# Nanobody edits against a Turneriella parva DUF4258 protein

The nanobody covered a surface of the Turneriella parva DUF4258 domain-containing protein made of largely hydrophobic strands, bordered by a helix bearing histidine and arginines and by loops of mixed charge. No experiment was performed: all structures and binding effects were computed.

Target sequence: MDEKRFEFSGHAIRRMFEREISVNDVKQAVKANEVIAAYPDDKPLPSRLLFHRGKTGVTHVIAAFDAEHNSEIIISVYRPDPLLWDETLRQRK

Starting nanobody: QVQLQESGGGLVQPGGSLRLSCAASGSISSINELGWYRQPPGKQREWVATIARPGEIDYADSVKGRFAISRDNAKNTVYLQMNDLKPEDTAVYYCNALKGLRGSWGQGTQVTVSS

Predicted complex (target, then binder):
């Protein structure tokens, strides 16, 4: 099977640097694939919001999957603010 | 491709307020990240504020507590309320909409803070 590829938006890269979110945090979120919101009708590709609780905290990832190229497109990455999200960090207040 | 048009810029004294608007030509409810950026005179464009599709909001440290980003999905409009303006806030302000790897940018609106 082909190795999965990752492509990051420039905004995601900057936010990862500024908020100390590693590439591994993002890859683990994709691997675990805990979808907390799905956008199957998005164009040009379906996208989804992923949740992952890792060693350094919770990471949210908005990703689009390009099945044709076996590629995850990382659009947005952030650490959910507990003032804006509920106690599970999975649902917006 | 969504088209974006900023408005609401102008000349204001330090301590004043302005509200910027960004009108989109299509639906913003499916845009994964909406944001405001600015380019000060002689400097590179810098990030100001972001609202992610699920509702996460974040600000650059230099504007936190003074600026507020919001959106109205029904009107396909993004706002930036700017309070307690300082001369260093002088810049062209751009709206950005990101669905995938590349975003759409508006043409910008000038904000000048001068006594």
């Amino acid at each position: 099977m082909d190795e999965k590829r990752f492509e990051f938006s420039g905004h995601a890269i900057r936010r990862m640097f500024e908020r100390e979110i590693s590439v591994n945090d993002v890859k683990q979120a994709v691997k675990a694939n805990e979808v907390i919101a799905a956008y199957p009708d998005d164009k040009p590709l379906p996208s989804r919001l992923l949740f992952h609780r890792g060693k350094t905290g919770v990471t949210h990832v908005i990703a689009a999957f390009d099945a044709e190229h076996n590629s995850e497109i990382i659009i947005s990455v952030y650490r959910p603010d507990p003032l804006l999200w509920d106690e599970t960090l999975r649902q917006r207040k | 491709q969504v088209q974006l048009q900023e408005s609401g810029g102008g000349l204001v004294q330090p301590g004043g307020s302005l509200r910027l608007s960004c009108a989109a030509s299509g639906s913003i409810s499916s845009i994964n990240e909406l944001g405001w950026y600015r380019q000060p005179p002689g400097k590179q464009r810098e990030w100001v504020a972001t609202i992610a599709r699920p509702g996460e909001i974040d600000y650059a440290d230099s504007v936190k507590g003074r600026f507020a980003i919001s959106r109205d999905n029904a009107k396909n409009t993004v706002y930036l309320q700017m309070n307690d303006l300082k001369p260093e806030d002088t810049a062209v302000y751009y709206c950005n909409a990101l669905k995938g790897l590349r975003g759409s940018w508006g043409q910008g609106t000038q904000v000048t803070v001068s006594s």

Residues are numbered sequentially along each chain, without an antibody numbering scheme. Each candidate was built on the running best, initially the starting nanobody, and compared with it. All edits were in the binder.

## S30R

S30R in CDR1 was predicted to diminish binding sharply. The serine had only grazed target D42, and with arginine the complex could not be modelled reliably, leaving the cause unclear.

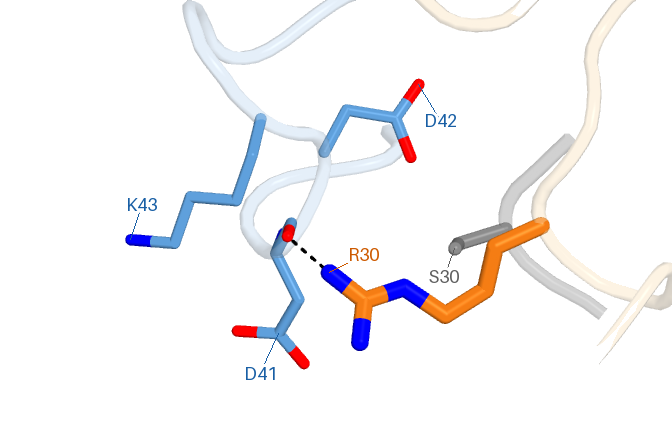
S30R near target D41, D42 and K43, with the old side chain gray, the new one orange and target residues blue. In every panel, a dashed line is a polar contact in that particular model; the text goes by what most predictions agree on, which may be fewer bonds.

## L101D

L101D in CDR3 gave a much poorer predicted binder. Leucine had rested against target E7, F8 and I73. No dependable binding geometry emerged, but aspartate plausibly sacrificed hydrophobic contact while bringing negative charge near E7.

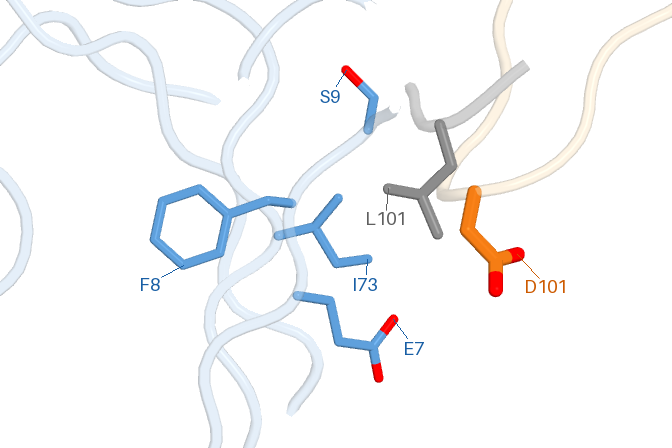
L101D beside target E7, F8, S9 and I73.

## A52G+L98R

Together, A52G and L98R were predicted to diminish binding greatly. Binder A52 (CDR2) had touched target Y78, and binder L98 (CDR3) target H11 and I75. Both edits changed nonpolar contacts, but the resulting model was uncertain and neither could be blamed individually.

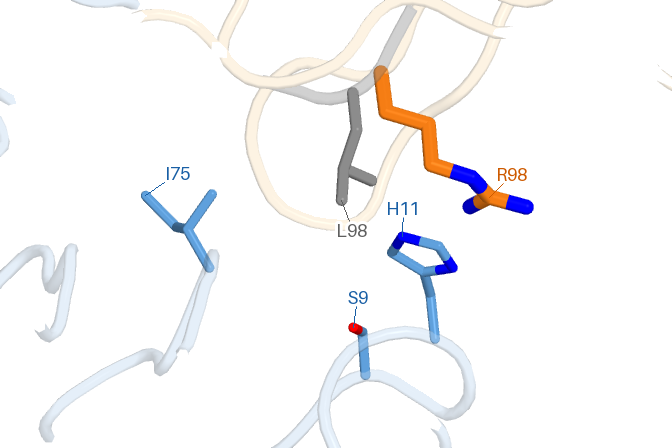
L98R beside target S9, H11 and I75.

## S30T+N32S

The CDR1 pair S30T+N32S made a far poorer predicted binder. Binder S30 had scarcely reached target D42, whereas N32 had lain against target I62 and I75. Shortening the asparagine may have cost that packing, although no trustworthy complex was obtained and the edits were not separated.

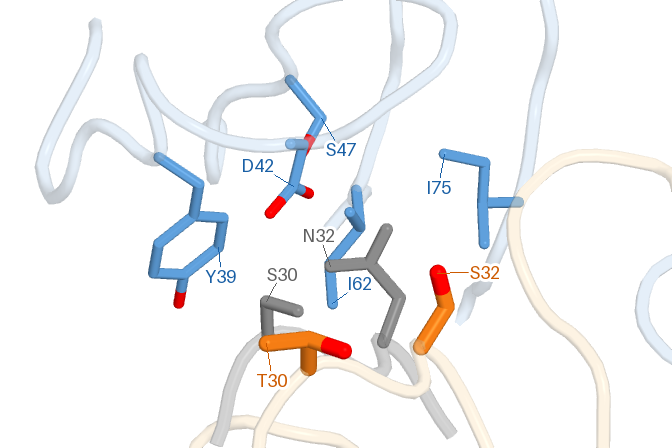
S30T+N32S near target Y39, D42, I62 and I75.

## E56Q

E56Q in CDR2 was predicted to boost binding greatly and became the running best. Like glutamate, glutamine packed against target Y78 and P80 and hydrogen-bonded to W85 and the D81 backbone. The unchanged contacts did not explain the gain; removing a negative charge beside target D81 may have.

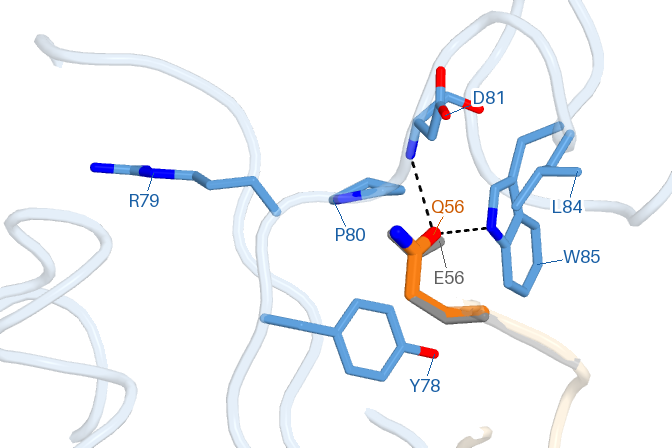
E56Q among target Y78, P80, D81 and W85.

## G100F+G103T

G100F+G103T in CDR3 yielded a better predicted binder, and both edits were carried forward. Where glycine had brushed target S9 and I75, F100 covered target P44, L45, I73 and I75. Position 103 made no persistent contact before or after, and binder L101 left target E7 and F8. Hydrophobic burial of the ring was a plausible benefit, though neither edit was tried alone.

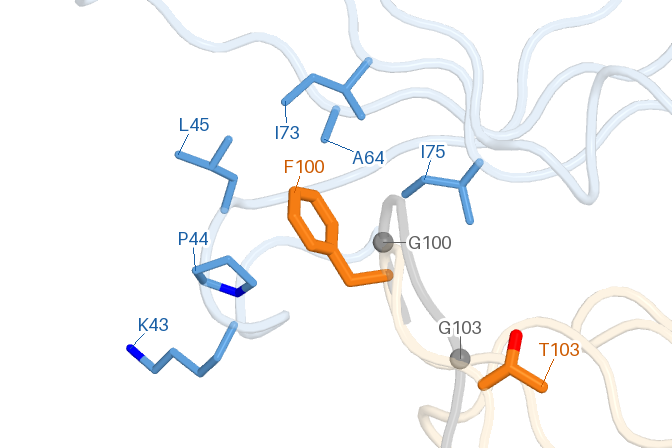
G100F+G103T, shown with target P44, L45, I73 and I75.

## G55V

G55V in CDR2 was predicted to diminish binding. Valine gained packing against target W85 and R92 but lost glycine's backbone hydrogen bond to R92, and binder P54 left target I62. A branched side chain probably disturbed the loop's fit.

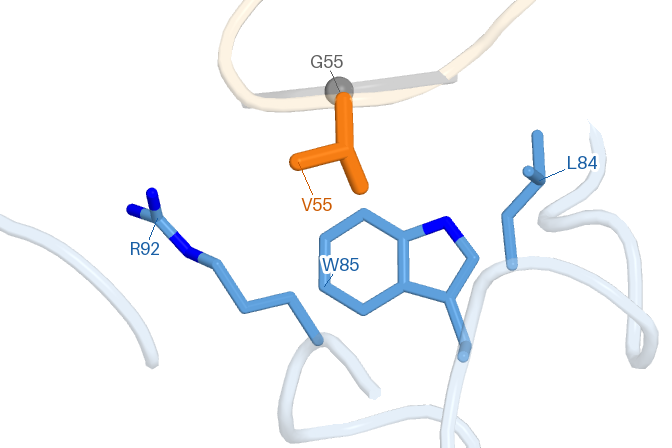
G55V beside target L84, W85 and R92.

## A52Y

With A52Y, the candidate was a better predicted binder and became the running best. Alanine had touched only target Y78; tyrosine kept that contact, packed against S76 and hydrogen-bonded to R15. Its ring apparently filled available space while offering the arginine a polar partner.

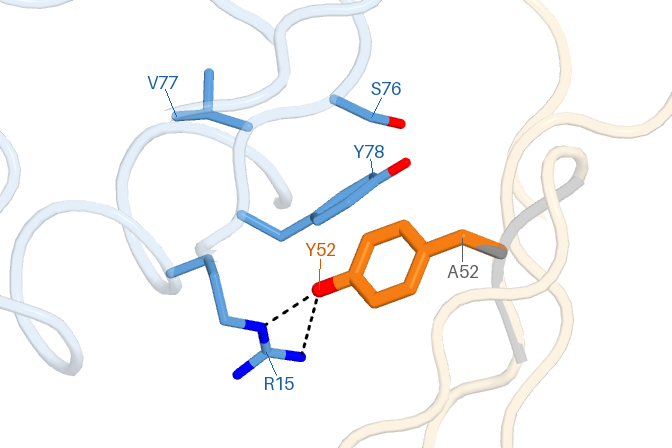
A52Y against target R15, S76 and Y78.

## G55I

G55I produced a poorer predicted binder. Like valine, isoleucine traded the backbone hydrogen bond to target R92 for packing on W85 and R92, and binder P54 again left target I62. The repetition suggested that this loop needed glycine's small size or backbone freedom.

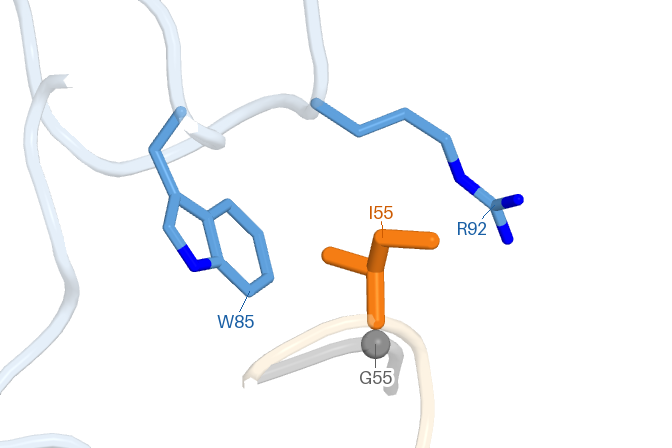
G55I beside target W85 and R92.

## P54I

Predicted binding was diminished by P54I in CDR2. Isoleucine retained proline's contacts with target L49 and W85 and added a backbone hydrogen bond to R92, but lost I62. Binder E33 and Y52 also stopped packing against target S76. Proline's compact, rigid ring may have held the loop in place.

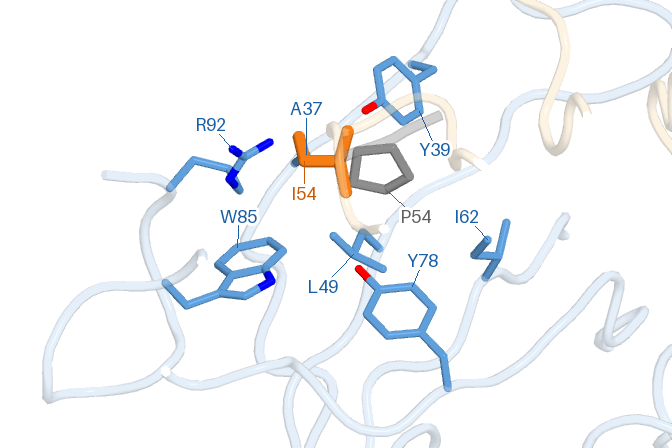
P54I among target L49, I62, W85 and R92.

## Q56W+I57M

Q56W+I57M in CDR2 was a much poorer predicted binder. Tryptophan spread over target H60, Y78, P80, D81 and L89 but lost glutamine's hydrogen bonds to W85 and the R79 and D81 backbones. Methionine gave up isoleucine's faint contact with target L84. The lost hydrogen bonds were a likely cause, although the edits were not separated.

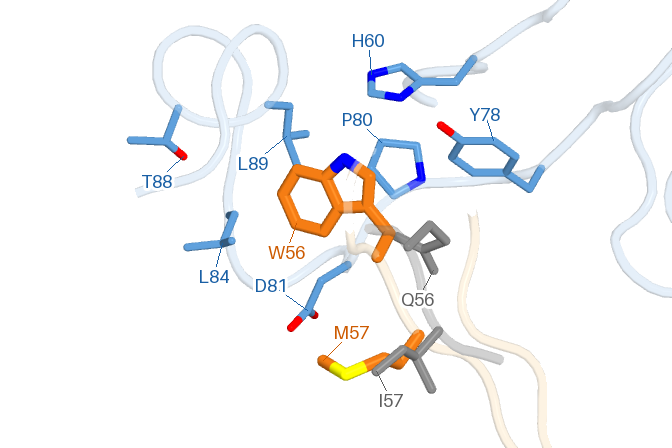
Q56W+I57M near target H60, Y78, P80, D81 and L84.

## N32D

N32D left predicted binding essentially unchanged and was not retained. The similarly shaped aspartate preserved packing against target I75, and its charge lay near target D42 without an evident net penalty.

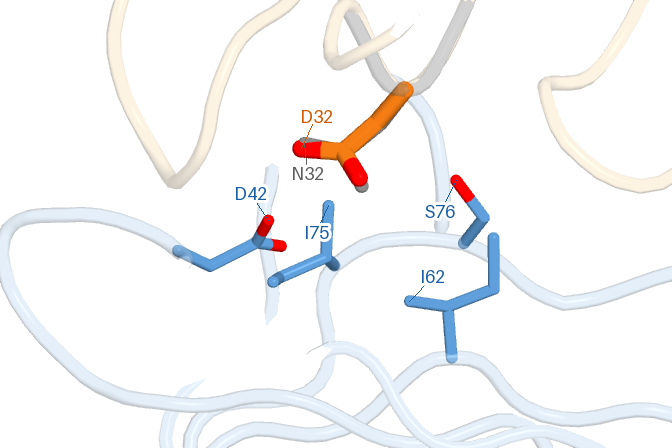
N32D near target D42, I62 and I75.

## E33D+D58N

E33D+D58N was predicted to diminish binding. In CDR1, the shorter D33 kept its hydrogen bond to target S76 but stopped packing against H11 and S76. In CDR2, neutral N58 exchanged a salt bridge with target R15 for packing on R19. Lost reach, lost charge or both could have been responsible.

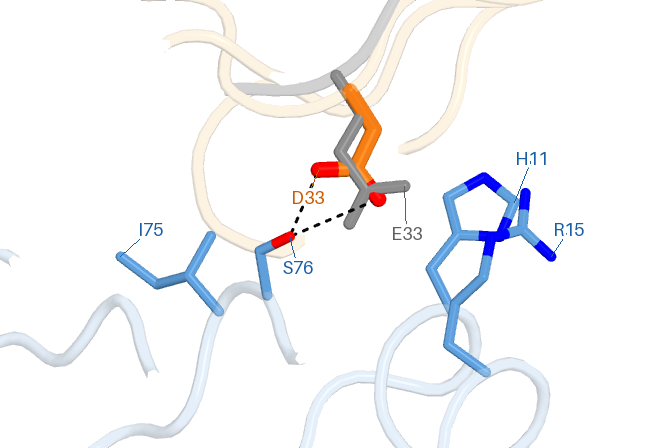
E33D beside target H11, R15 and S76.

## F100P

F100P made the candidate a far poorer predicted binder. Proline touched target P44, A64 and I75 but abandoned L45 and I73, and binder T50 lost its hydrogen bond to target R15. This supported a role for the aromatic ring, although proline may also have distorted CDR3.

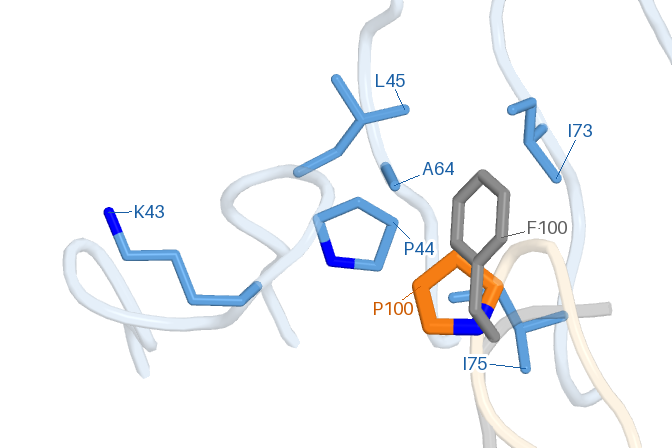
F100P among target P44, L45, A64, I73 and I75.

## Y52P

Y52P was predicted to diminish binding severely. Proline kept only target Y78, losing tyrosine's packing on S76 and hydrogen bond to R15, while binder E33 and P54 also lost packing. Shorter reach and a constrained backbone probably both contributed.

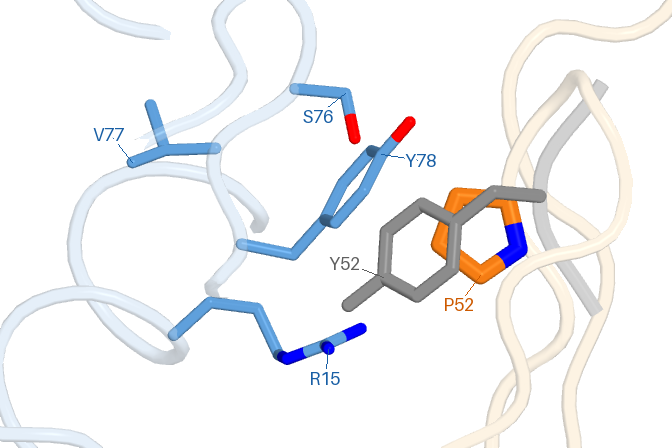
Y52P near target R15, S76 and Y78.

## S30K

S30K was neither a better nor a poorer predicted binder and was not kept. Serine had skimmed target D42; lysine skimmed D41 and D42 without forming a salt bridge. Positive charge alone therefore seemed unlikely to explain the S30R result, though that edit was made on a different background.

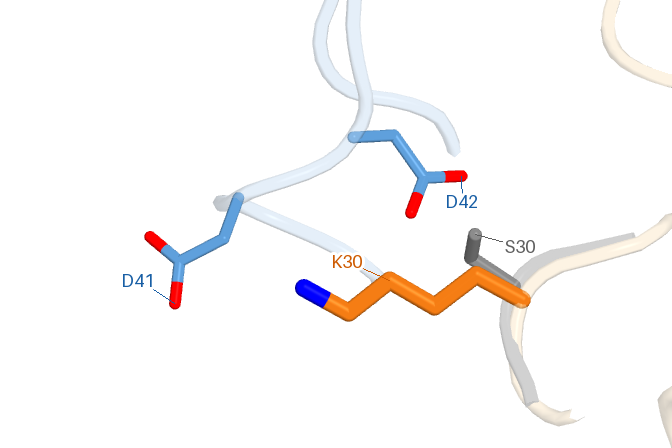
S30K near target D41 and D42.

## Y52E

Y52E resulted in a poorer predicted binder. Glutamate kept target Y78, formed a salt bridge with R19 and hydrogen-bonded to S76, but lost tyrosine's bond to R15. Binder E33 shifted from target H11 and S76 to R15. Charge pairing apparently could not replace the ring's fit.

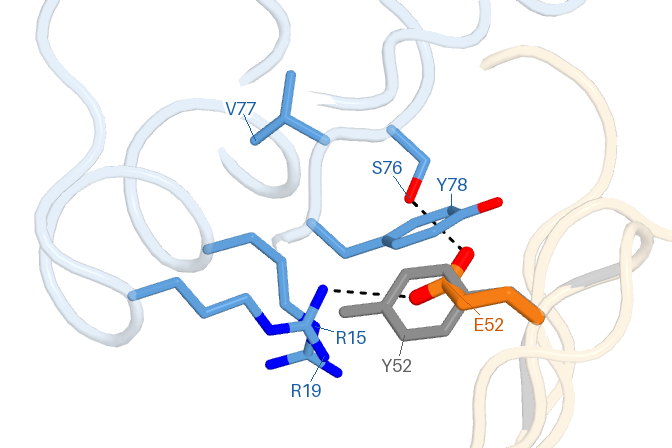
Y52E among target R15, R19, S76 and Y78.

## T50Y

T50Y in CDR2 was predicted to diminish binding. Tyrosine kept threonine's hydrogen bond to target R15 and added packing there, but binder D58 lost its salt bridge to R15 and Y52 left target S76. The added bulk may have crowded its neighbours.

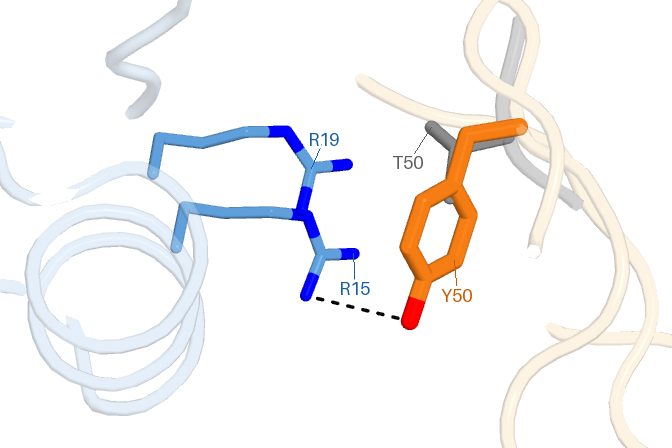
T50Y beside target R15 and R19.

## I57F

I57F had no appreciable effect on predicted binding and was not adopted. Phenylalanine packed against target L84, which isoleucine had only grazed. That gain may have been offset by the loss of hydrogen bonding from binder Q56 to the target R79 backbone and of binder D58's salt bridge with target R15.

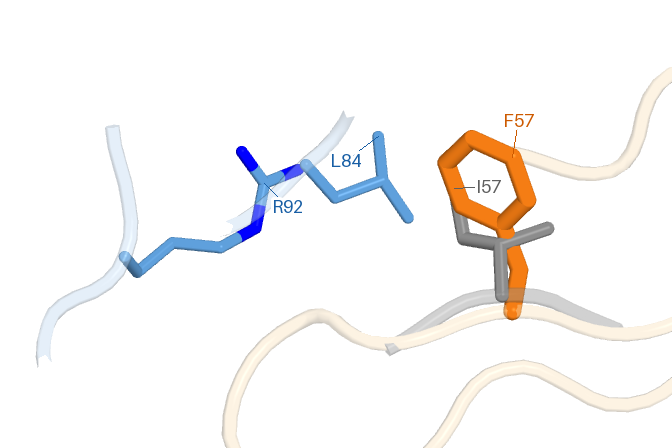
I57F beside target L84 and R92.

## The final design and the target's preferences

The overall best carried A52Y+E56Q+G100F+G103T. It was a far better predicted binder than the starting nanobody, with a confidently modelled interface.

Final nanobody: QVQLQESGGGLVQPGGSLRLSCAASGSISSINELGWYRQPPGKQREWVATIYRPGQIDYADSVKGRFAISRDNAKNTVYLQMNDLKPEDTAVYYCNALKFLRTSWGQGTQVTVSS

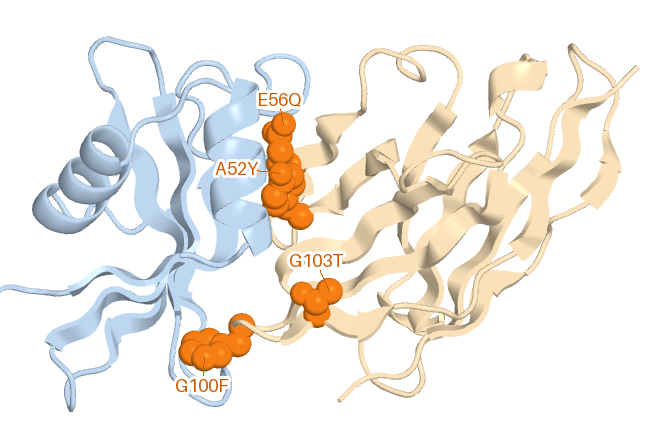
The final complex, with the target pale blue, the binder pale orange and side chains differing from the start as orange spheres.

The predictions favored hydrophobic CDR3 side chains: F100 over target P44, L45, I73 and I75, flanked by L98 and L101. In CDR2, they favored tyrosine at 52, spanning target R15, S76 and Y78, and neutral glutamine at 56, hydrogen-bonding to the target's R79–W85 loop. Between these, binder P54 fitted against target L49, I62 and W85, and G55 offered its backbone to target R92. Binder R53 paired with target D42 but was never varied.

Around target H11, R15 and S76, the predictions favored keeping binder E33, a small polar T50 and acidic D58, although positions 33 and 58 were only changed together. Binder positions 30, 32 and 57 accepted certain edits without benefit. The predictions argued against branched side chains at 54 or 55, extra bulk at 50, proline at 52 or 100, and acidic residues at 52, 56 or 101. Added packing was generally unrewarded when it displaced existing hydrogen bonds or salt bridges.